Scientist: The target is a GYD domain-containing protein from an Armatimonadota bacterium: MPAFVLFTRLPAEAVSDPRGFRATAQRVSAALRQIPGVRWISSYAVLGPHDVVDVFEAPDSETATRVALTLRRLAGVSTETYPAVPWDDFLNLLDQVSEGS

The starting antibody Fv, numbered sequentially along each chain, is: VH: DVQLQESGPSLVKPSQTLSLTCSVTGDSITGNEQSWIRKFPGNRLEYMGYVDFWGIIVYNPSLKSRISITRDTSKNQYYLDLNSVTTEDTATYYCANLKEGYWGQGTLVTVSA VL: DIVLTQSPATLSVTPGNSVSLSCRASQSVENYLHWYQQKSHESPRLLIKYASELESGIPSRFSGSGSGTDFTLSINSVETEDFGMYFCQQEDEFPFTFGGGTKLEIK

Co-folded model of the target and the binder:
Amino acid sequence: MPAFVLFTRLPAEAVSDPRGFRATAQRVSAALRQIPGVRWISSYAVLGPHDVVDVFEAPDSETATRVALTLRRLAGVSTETYPAVPWDDFLNLLDQVSEGS
Amino acid sequence: DVQLQESGPSLVKPSQTLSLTCSVTGDSITGNEQSWIRKFPGNRLEYMGYVDFWGIIVYNPSLKSRISITRDTSKNQYYLDLNSVTTEDTATYYCANLKEGYWGQGTLVTVSA
Amino acid sequence: DIVLTQSPATLSVTPGNSVSLSCRASQSVENYLHWYQQKSHESPRLLIKYASELESGIPSRFSGSGSGTDFTLSINSVETEDFGMYFCQQEDEFPFTFGGGTKLEIK
Repeated sequence: MPAFVLFTRLPAEAVSDPRGFRATAQRVSAALRQIPGVRWISSYAVLGPHDVVDVFEAPDSETATRVALTLRRLAGVSTETYPAVPWDDFLNLLDQVSEGS
Repeated sequence: DVQLQESGPSLVKPSQTLSLTCSVTGDSITGNEQSWIRKFPGNRLEYMGYVDFWGIIVYNPSLKSRISITRDTSKNQYYLDLNSVTTEDTATYYCANLKEGYWGQGTLVTVSA
Repeated sequence: DIVLTQSPATLSVTPGNSVSLSCRASQSVENYLHWYQQKSHESPRLLIKYASELESGIPSRFSGSGSGTDFTLSINSVETEDFGMYFCQQEDEFPFTFGGGTKLEIK
């Protein structure tokens, strides 16, 4: 199933209220849970221009868009979503490309 | 293959805490949902609570004052504690991931003096 | 909490005949209604998700229909392996709830 990497930037207010943050996160996760075909893989708080990196699987880009829009609508965050290839699959693709050489 | 297996005591005395462990193999509990469901005598099922894929805990309000769900990601296990049990808590307890359709085999816990 | 009422409580059928099991919700659950089978000494097994979607590996003689408050599980040409308990479960509003079950038994 296709993988996606989702970068999220939190509004400055998000981390000032830990209980409010958790309540918003619960509302978002409950809504994401209702999107058919979505499988969550991992989540990280990151250091950089974004605040959160999530990895999930979804059947197509339309479903991945529903994930991103759910986050934007319910949490008021900005997102960037990238289709991704697992590292081992990437290495297999490299082997296939180099077969003719 | 994903497998869930419950473990813990089969007999607990009234007023004590019922403690169960769910051991998960074949997939990580991080990024997945972990839930506890129980089946009473007479075939009534009750969804007790869950930990979502972000680690947010949600309890059935009917149990909120007595229930605790925790997890240990290094052991790939999650746990149920149910405080102040009575004979009405006698049930078969299942750990499950309902979104993916995985259930443990269930463990009968009897509460009696 | 959303109450799911299953009927009948017990359904006796001769293998080869077809049956329908009913589940009624106390309020609309849209299509967030799932069907489980549980045989003696086994864990529940997901059959139908989202009212009508057949789970992978489940025989095509099983089908689901309905939306909102009224739902039906149909078994076309019942086989001896189909006897057991059947539960509906709603996933629209937490706490998620189960119906009381229908026991399918040999006539």

Colleague: All the structures and outcomes here are a model's predictions, plausible but unmeasured.

Scientist: Take H:W54F+H:K99R, with H: marking the heavy chain, L: the light, and target residues unprefixed. In CDR-H2, H:Trp54 rests against Ala25, Val28, Ser29, Leu32 and Trp40 and hydrogen-bonds to Ser43 and Asp54. In CDR-H3, H:Lys99 only grazes the target around Arg33. Is predicted binding better, or not?

Colleague: Not. It's far worse. Arginine hydrogen-bonds to the backbone of Arg33, Ile35 and Val38. Phenylalanine keeps the packing but, lacking the indole NH, loses both hydrogen bonds. That may be the cost, though the pair changes together.

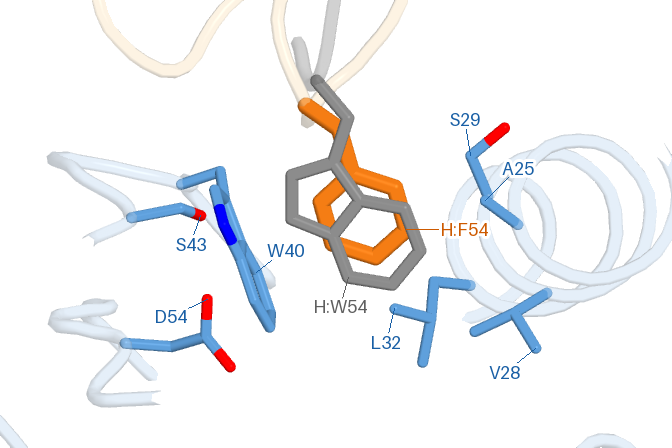
H:W54F near Trp40, Ser43 and Asp54, with the old side chain gray, the new one orange and target residues blue. Throughout, dashed lines are the polar contacts of just the one model drawn; the text follows the consensus of the predictions, so the two can differ.

Scientist: In CDR-H2, H:Asp52 hydrogen-bonds to Ser29, and H:Phe53 lies against Ser29, Leu32 and Trp40. Quick sanity check on H:D52K+H:F53M: gain, loss, or wash?

Colleague: A large predicted loss. The model can't place the binder reliably, so no contacts explain it. A long, positive lysine may suit this arginine-bearing helix poorly.

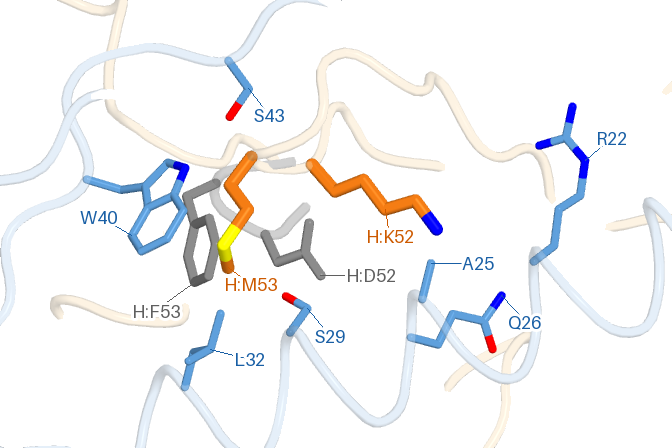
H:D52K+H:F53M near Ser29, Leu32 and Trp40.

Scientist: H:Asp27, in CDR-H1, forms a salt bridge with Arg39. Give me a call on H:D27E: keep, cut, or indifferent?

Colleague: Indifferent; predicted binding is flat, so the parent sequence stays. The longer acid hardly reaches Arg39, but H:Glu100 picks up a salt bridge there, perhaps compensating.

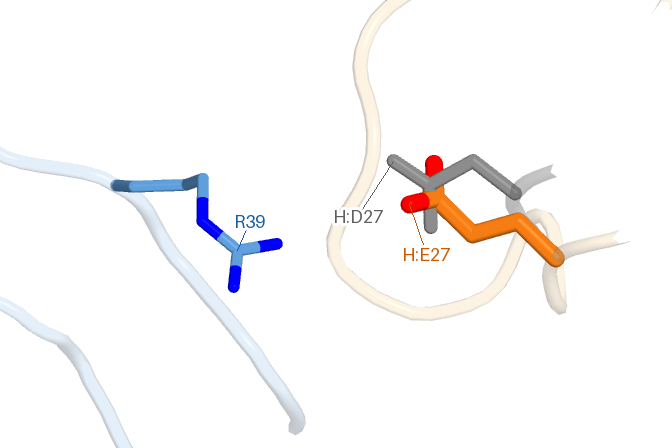
H:D27E beside Arg39.

Scientist: L:Tyr32, in CDR-L1, leans on Gln34. Is L:Y32F expected to be affinity-enhancing or affinity-reducing?

Colleague: Expected to be neither. Phenylalanine makes the same contact, suggesting the hydroxyl adds little.

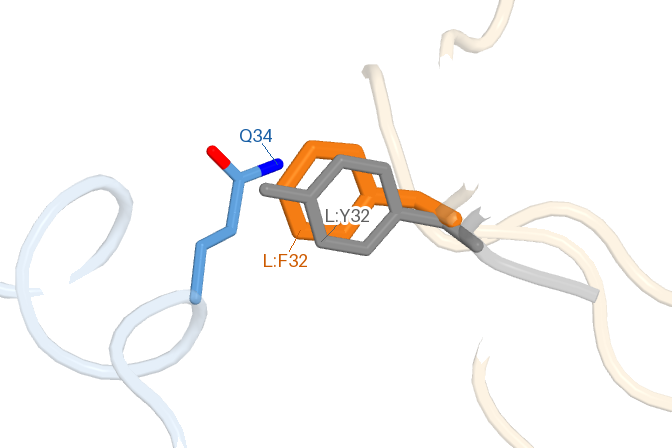
L:Y32F beside Gln34.

Scientist: H:D27L+H:D52E replaces the aspartates that bond with Arg39 and Ser29, respectively. State whether it is favourable or unfavourable for binding.

Colleague: Strongly unfavourable, as modelled. Leucine can't form the salt bridge, and glutamate touches Ser29 without the hydrogen bond. Losing the H:27 bridge was tolerated before, so I suspect H:52 needs a short side chain, though neither substitution is isolated.

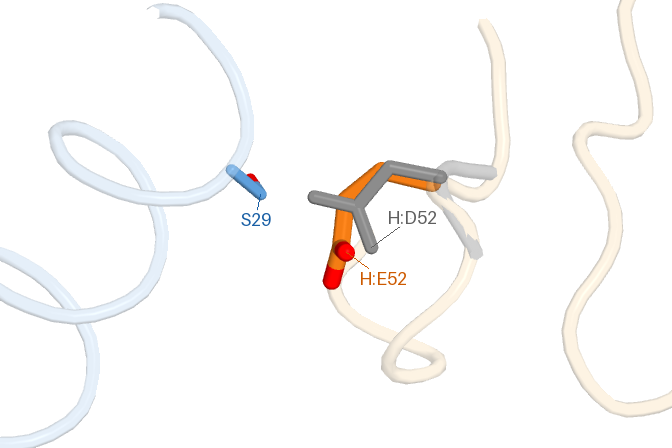
H:D52E beside Ser29.

Scientist: H:Gly31, in CDR-H1, only brushes Trp40 and Ile41. Explain what H:G31V does to binding.

Colleague: It enhances predicted binding and enters the parent sequence. Valine packs against Arg39, as does neighbouring H:Asn32, which also gains hydrogen bonds to the Trp40 backbone, one from its own backbone. H:Val58 loses contact with Gln26. Replacing flexible glycine with a branched residue probably steadies the loop against the target's strand.

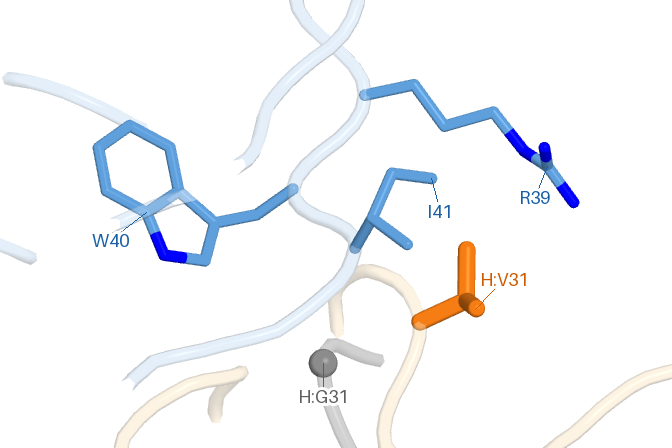
H:G31V beside Arg39, Trp40 and Ile41.

Scientist: L:Glu91, in CDR-L3, packs and forms a salt bridge with Arg33, and has a backbone hydrogen bond with Gln34. Is predicted binding better after L:E91D, or not?

Colleague: Not better; unchanged. Aspartate keeps all those interactions, so either acid seems to fit. Contacts gained elsewhere around Arg33 and Ile35 may offset those lost at Arg39 and Trp40.

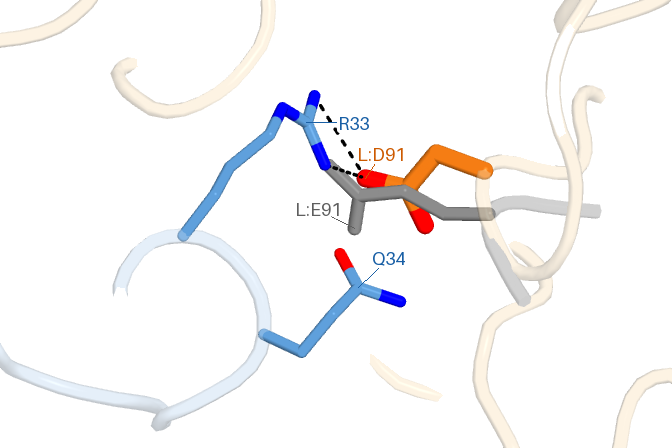
L:E91D beside Arg33 and Gln34.

Scientist: L:Y50D+L:E91M changes that same glutamate and L:Tyr50, which sits against Pro36 from CDR-L2. Gain, loss, or wash?

Colleague: A predicted wash. Aspartate scarcely meets Pro36, and methionine keeps only the backbone bond with Gln34. H:Tyr50 now hydrogen-bonds to Arg33 and H:Glu33 packs against it, so the heavy chain may cover for the missing salt bridge.

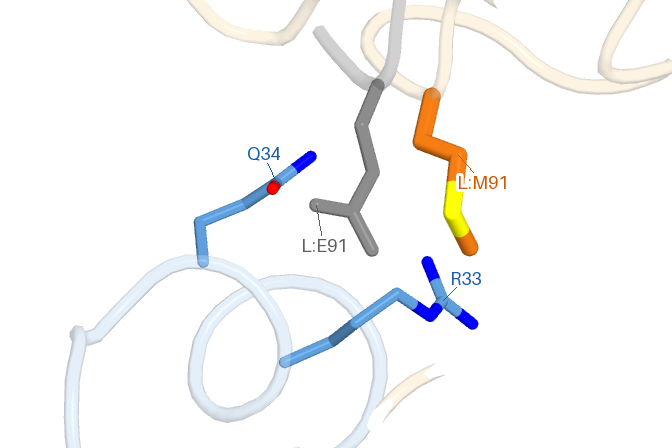
L:E91M beside Arg33 and Gln34.

Scientist: In the present parent sequence, H:Lys99 hydrogen-bonds to the Arg33 backbone, and L:Phe96 of CDR-L3 lies against that arginine. Your call on H:K99F+L:F96E: keep, cut, or indifferent?

Colleague: Cut; predicted binding worsens sharply. The new phenylalanine touches Arg33 but can't donate the hydrogen bond. The new glutamate forms a salt bridge with Arg33 while L:Glu91 loses its own. The pair seems to trade one bridge for another while giving up a backbone anchor.

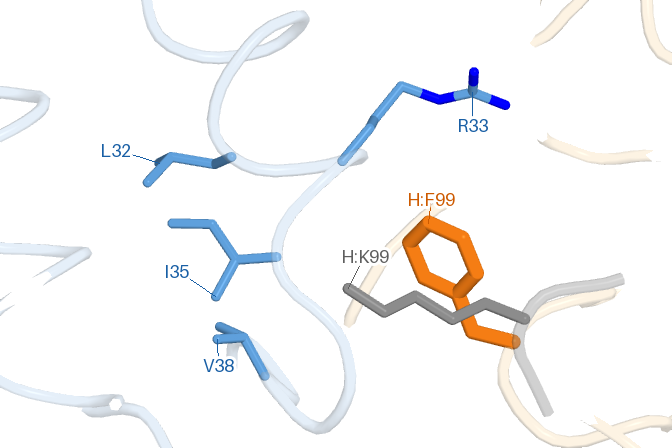
H:K99F near Leu32, Arg33, Ile35 and Val38.

Scientist: Back to H:Phe53, against Ser29, Leu32 and Trp40. Is H:F53M alone expected to enhance or reduce affinity?

Colleague: Expected to do neither. Methionine retains Ser29 and Trp40 but misses Leu32, while hydrogen bonds elsewhere rearrange. A flexible hydrophobe apparently suffices, which points to H:D52K in the earlier pair, although the parent sequence has since changed.

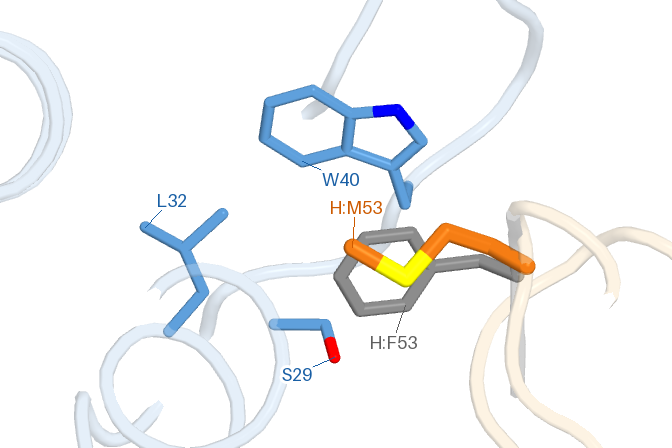
H:F53M near Ser29, Leu32 and Trp40.

Scientist: H:Val31 packs against Arg39. State whether H:V31T is favourable or unfavourable.

Colleague: Unfavourable, by prediction. Threonine instead contacts Ile41 and Ser42 and hydrogen-bonds to the Ile41 backbone, while H:Asn32 loses its hold on Arg39 and Trp40. Threonine is branched too, so shape alone seems insufficient; its hydroxyl may draw the loop out of position.

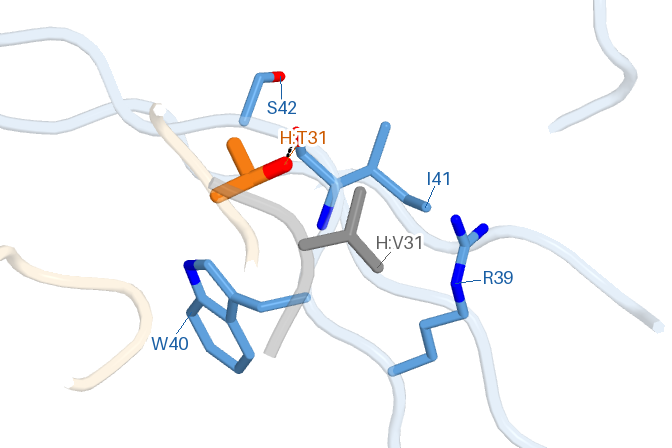
H:V31T along Arg39, Trp40, Ile41 and Ser42.

Scientist: H:Trp54 lies between the target's helix and sheet, bonding to Ser43 and Asp54, and L:Tyr50 rests on Pro36. Explain what H:W54F+L:Y50I does to binding.

Colleague: It greatly impairs predicted binding. Phenylalanine loses both hydrogen bonds and the Leu32 contact, and isoleucine makes no lasting contact. Another candidate gave up L:Tyr50 without harm, so the tryptophan is the likelier cause.

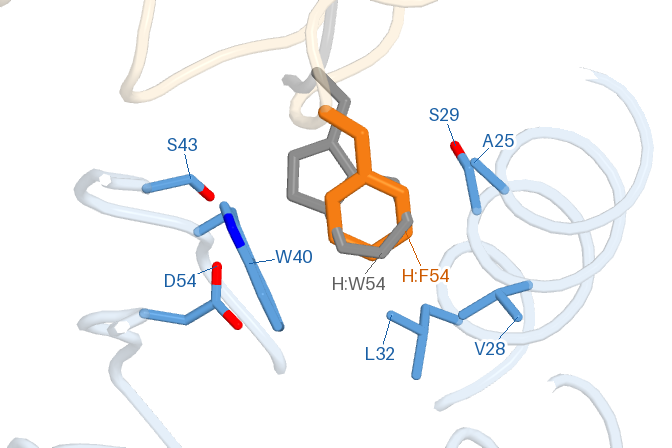
H:W54F near Leu32, Trp40, Ser43 and Asp54.

Scientist: H:Tyr50, in CDR-H2, only skims Arg33, whose backbone accepts a hydrogen bond from H:Lys99. Is predicted binding better after H:Y50E+H:K99D, or not?

Colleague: Not. It's much worse. Both acids form salt bridges with Arg33, but the backbone bond disappears. Those bridges evidently don't repay the loss of lysine, tyrosine or both, and crowded acids may repel each other.

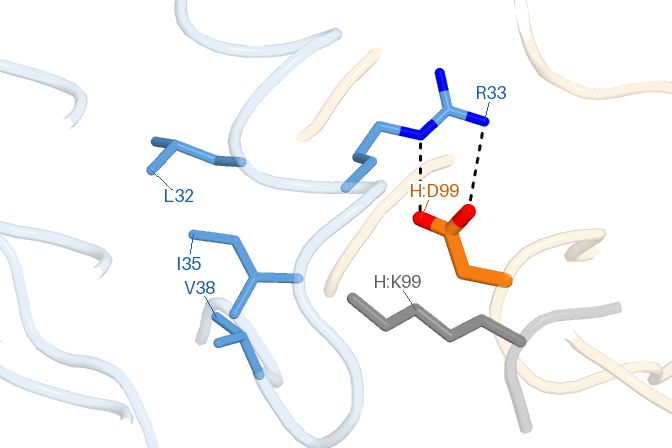
H:K99D near Leu32, Arg33, Ile35 and Val38.

Scientist: Neither H:Ile57 in CDR-H2 nor H:Leu98 in CDR-H3 steadily touches the target. Quick check on H:I57T+H:L98E: gain, loss, or wash?

Colleague: A predicted gain, and both join the parent sequence. H:Glu98 forms a salt bridge with Arg33, H:Glu33 switches from bridging to packing, and framework H:Tyr47 adds a hydrogen bond to that arginine. Better-placed partners for Arg33, with H:Lys99 intact, could explain it. H:Thr57 makes no steady contact, but could help indirectly.

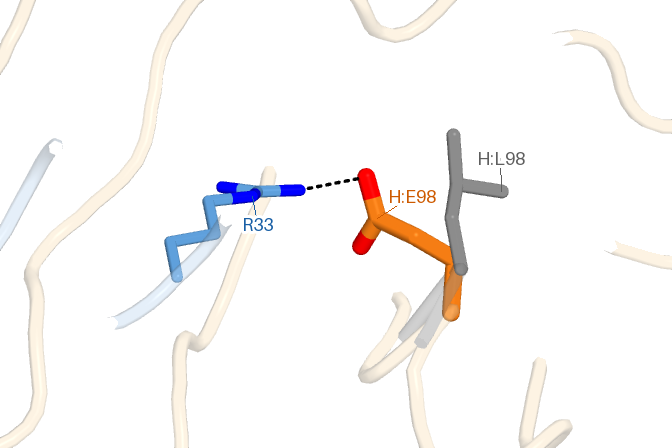
H:L98E beside Arg33.

Scientist: L:Glu91 still bonds with Arg33 and Gln34, and its neighbour L:Asp92 just brushes Gln34. Give me a call on L:E91D+L:D92N: keep, cut, or indifferent?

Colleague: Indifferent; modelled binding is flat. L:Asp91 keeps both bonds and packs on Arg33, while asparagine stays peripheral. Arg33 regains the H:Glu33 bridge and loses the H:Tyr47 bond, perhaps an even exchange.

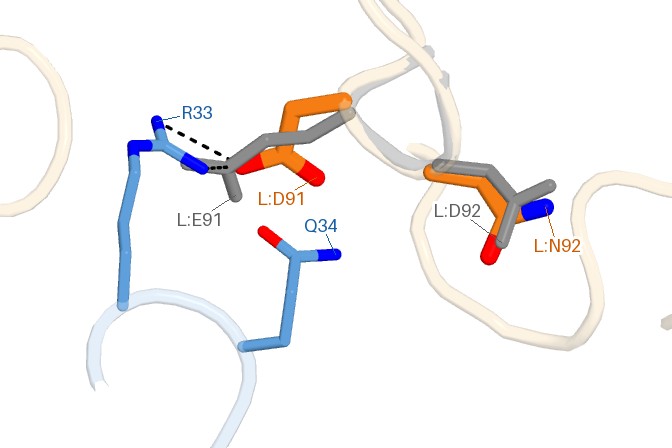
L:E91D+L:D92N beside Arg33 and Gln34.

Scientist: L:E53I+L:E91D changes that same partner of Arg33 and Gln34, plus L:Glu53 in CDR-L2, which has no stable target contact. Is it expected to enhance or reduce affinity?

Colleague: Neither is expected. Isoleucine also stays clear of the target, and the same exchange occurs around Arg33. The acid's length at L:91 again seems unimportant.

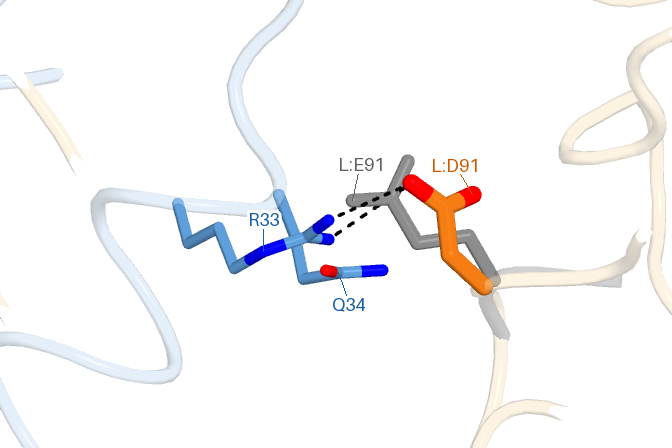
L:E91D beside Arg33 and Gln34.

Scientist: And L:D92N alone, where the aspartate hardly touches Gln34: favourable or unfavourable?

Colleague: Neither; it looks neutral in the model. Asparagine is equally marginal, so that charge probably contributes little.

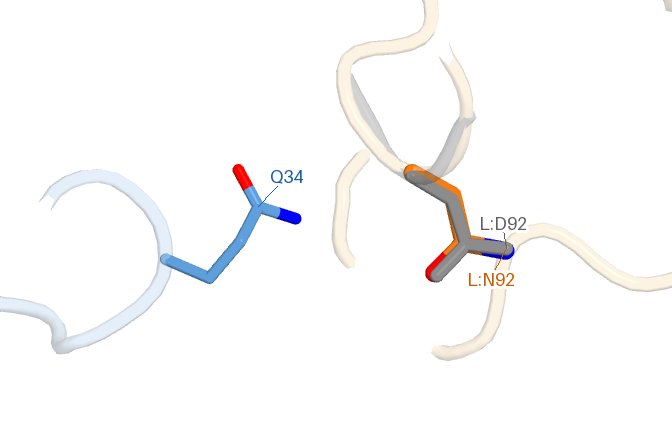
L:D92N beside Gln34.

Scientist: Which design is best overall?

Colleague: The one carrying H:G31V+H:I57T+H:L98E, predicted to bind far better than the start, with a confidently modelled interface: VH: DVQLQESGPSLVKPSQTLSLTCSVTGDSITVNEQSWIRKFPGNRLEYMGYVDFWGITVYNPSLKSRISITRDTSKNQYYLDLNSVTTEDTATYYCANEKEGYWGQGTLVTVSA VL: DIVLTQSPATLSVTPGNSVSLSCRASQSVENYLHWYQQKSHESPRLLIKYASELESGIPSRFSGSGSGTDFTLSINSVETEDFGMYFCQQEDEFPFTFGGGTKLEIK

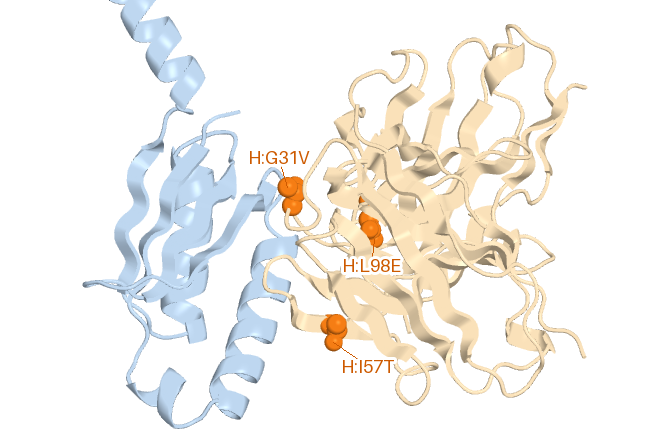
The whole final complex, with the target pale blue, the binder pale orange and side chains that differ from the start as orange spheres.

Scientist: So what does this target want from a binder?

Colleague: The predictions favour tryptophan at H:54, packing between helix and sheet while hydrogen-bonding to Ser43 and Asp54. Beside it, they favour a short aspartate at H:52 for Ser29 and a hydrophobe at H:53, either phenylalanine or methionine. Along the Arg39 to Ile41 strand, valine at H:31 does better than glycine or threonine, apparently by letting H:Asn32 bond to the Trp40 backbone, while H:Asp27 and H:Glu100 pair with Arg39.

Around Arg33, they favour glutamate at H:98, seen only together with H:Thr57, alongside H:Tyr47, L:Phe96 and lysine at H:99 for the target's backbone. Light-chain positions 32, 53, 91 and 92 tolerate the substitutions tried.

They argue against shrinking H:Trp54, lengthening H:Asp52 or replacing H:Lys99, though that evidence comes entirely from paired substitutions. Also avoid adding acids around Arg33 at the expense of existing contacts, since an extra salt bridge is no guarantee of better predicted binding.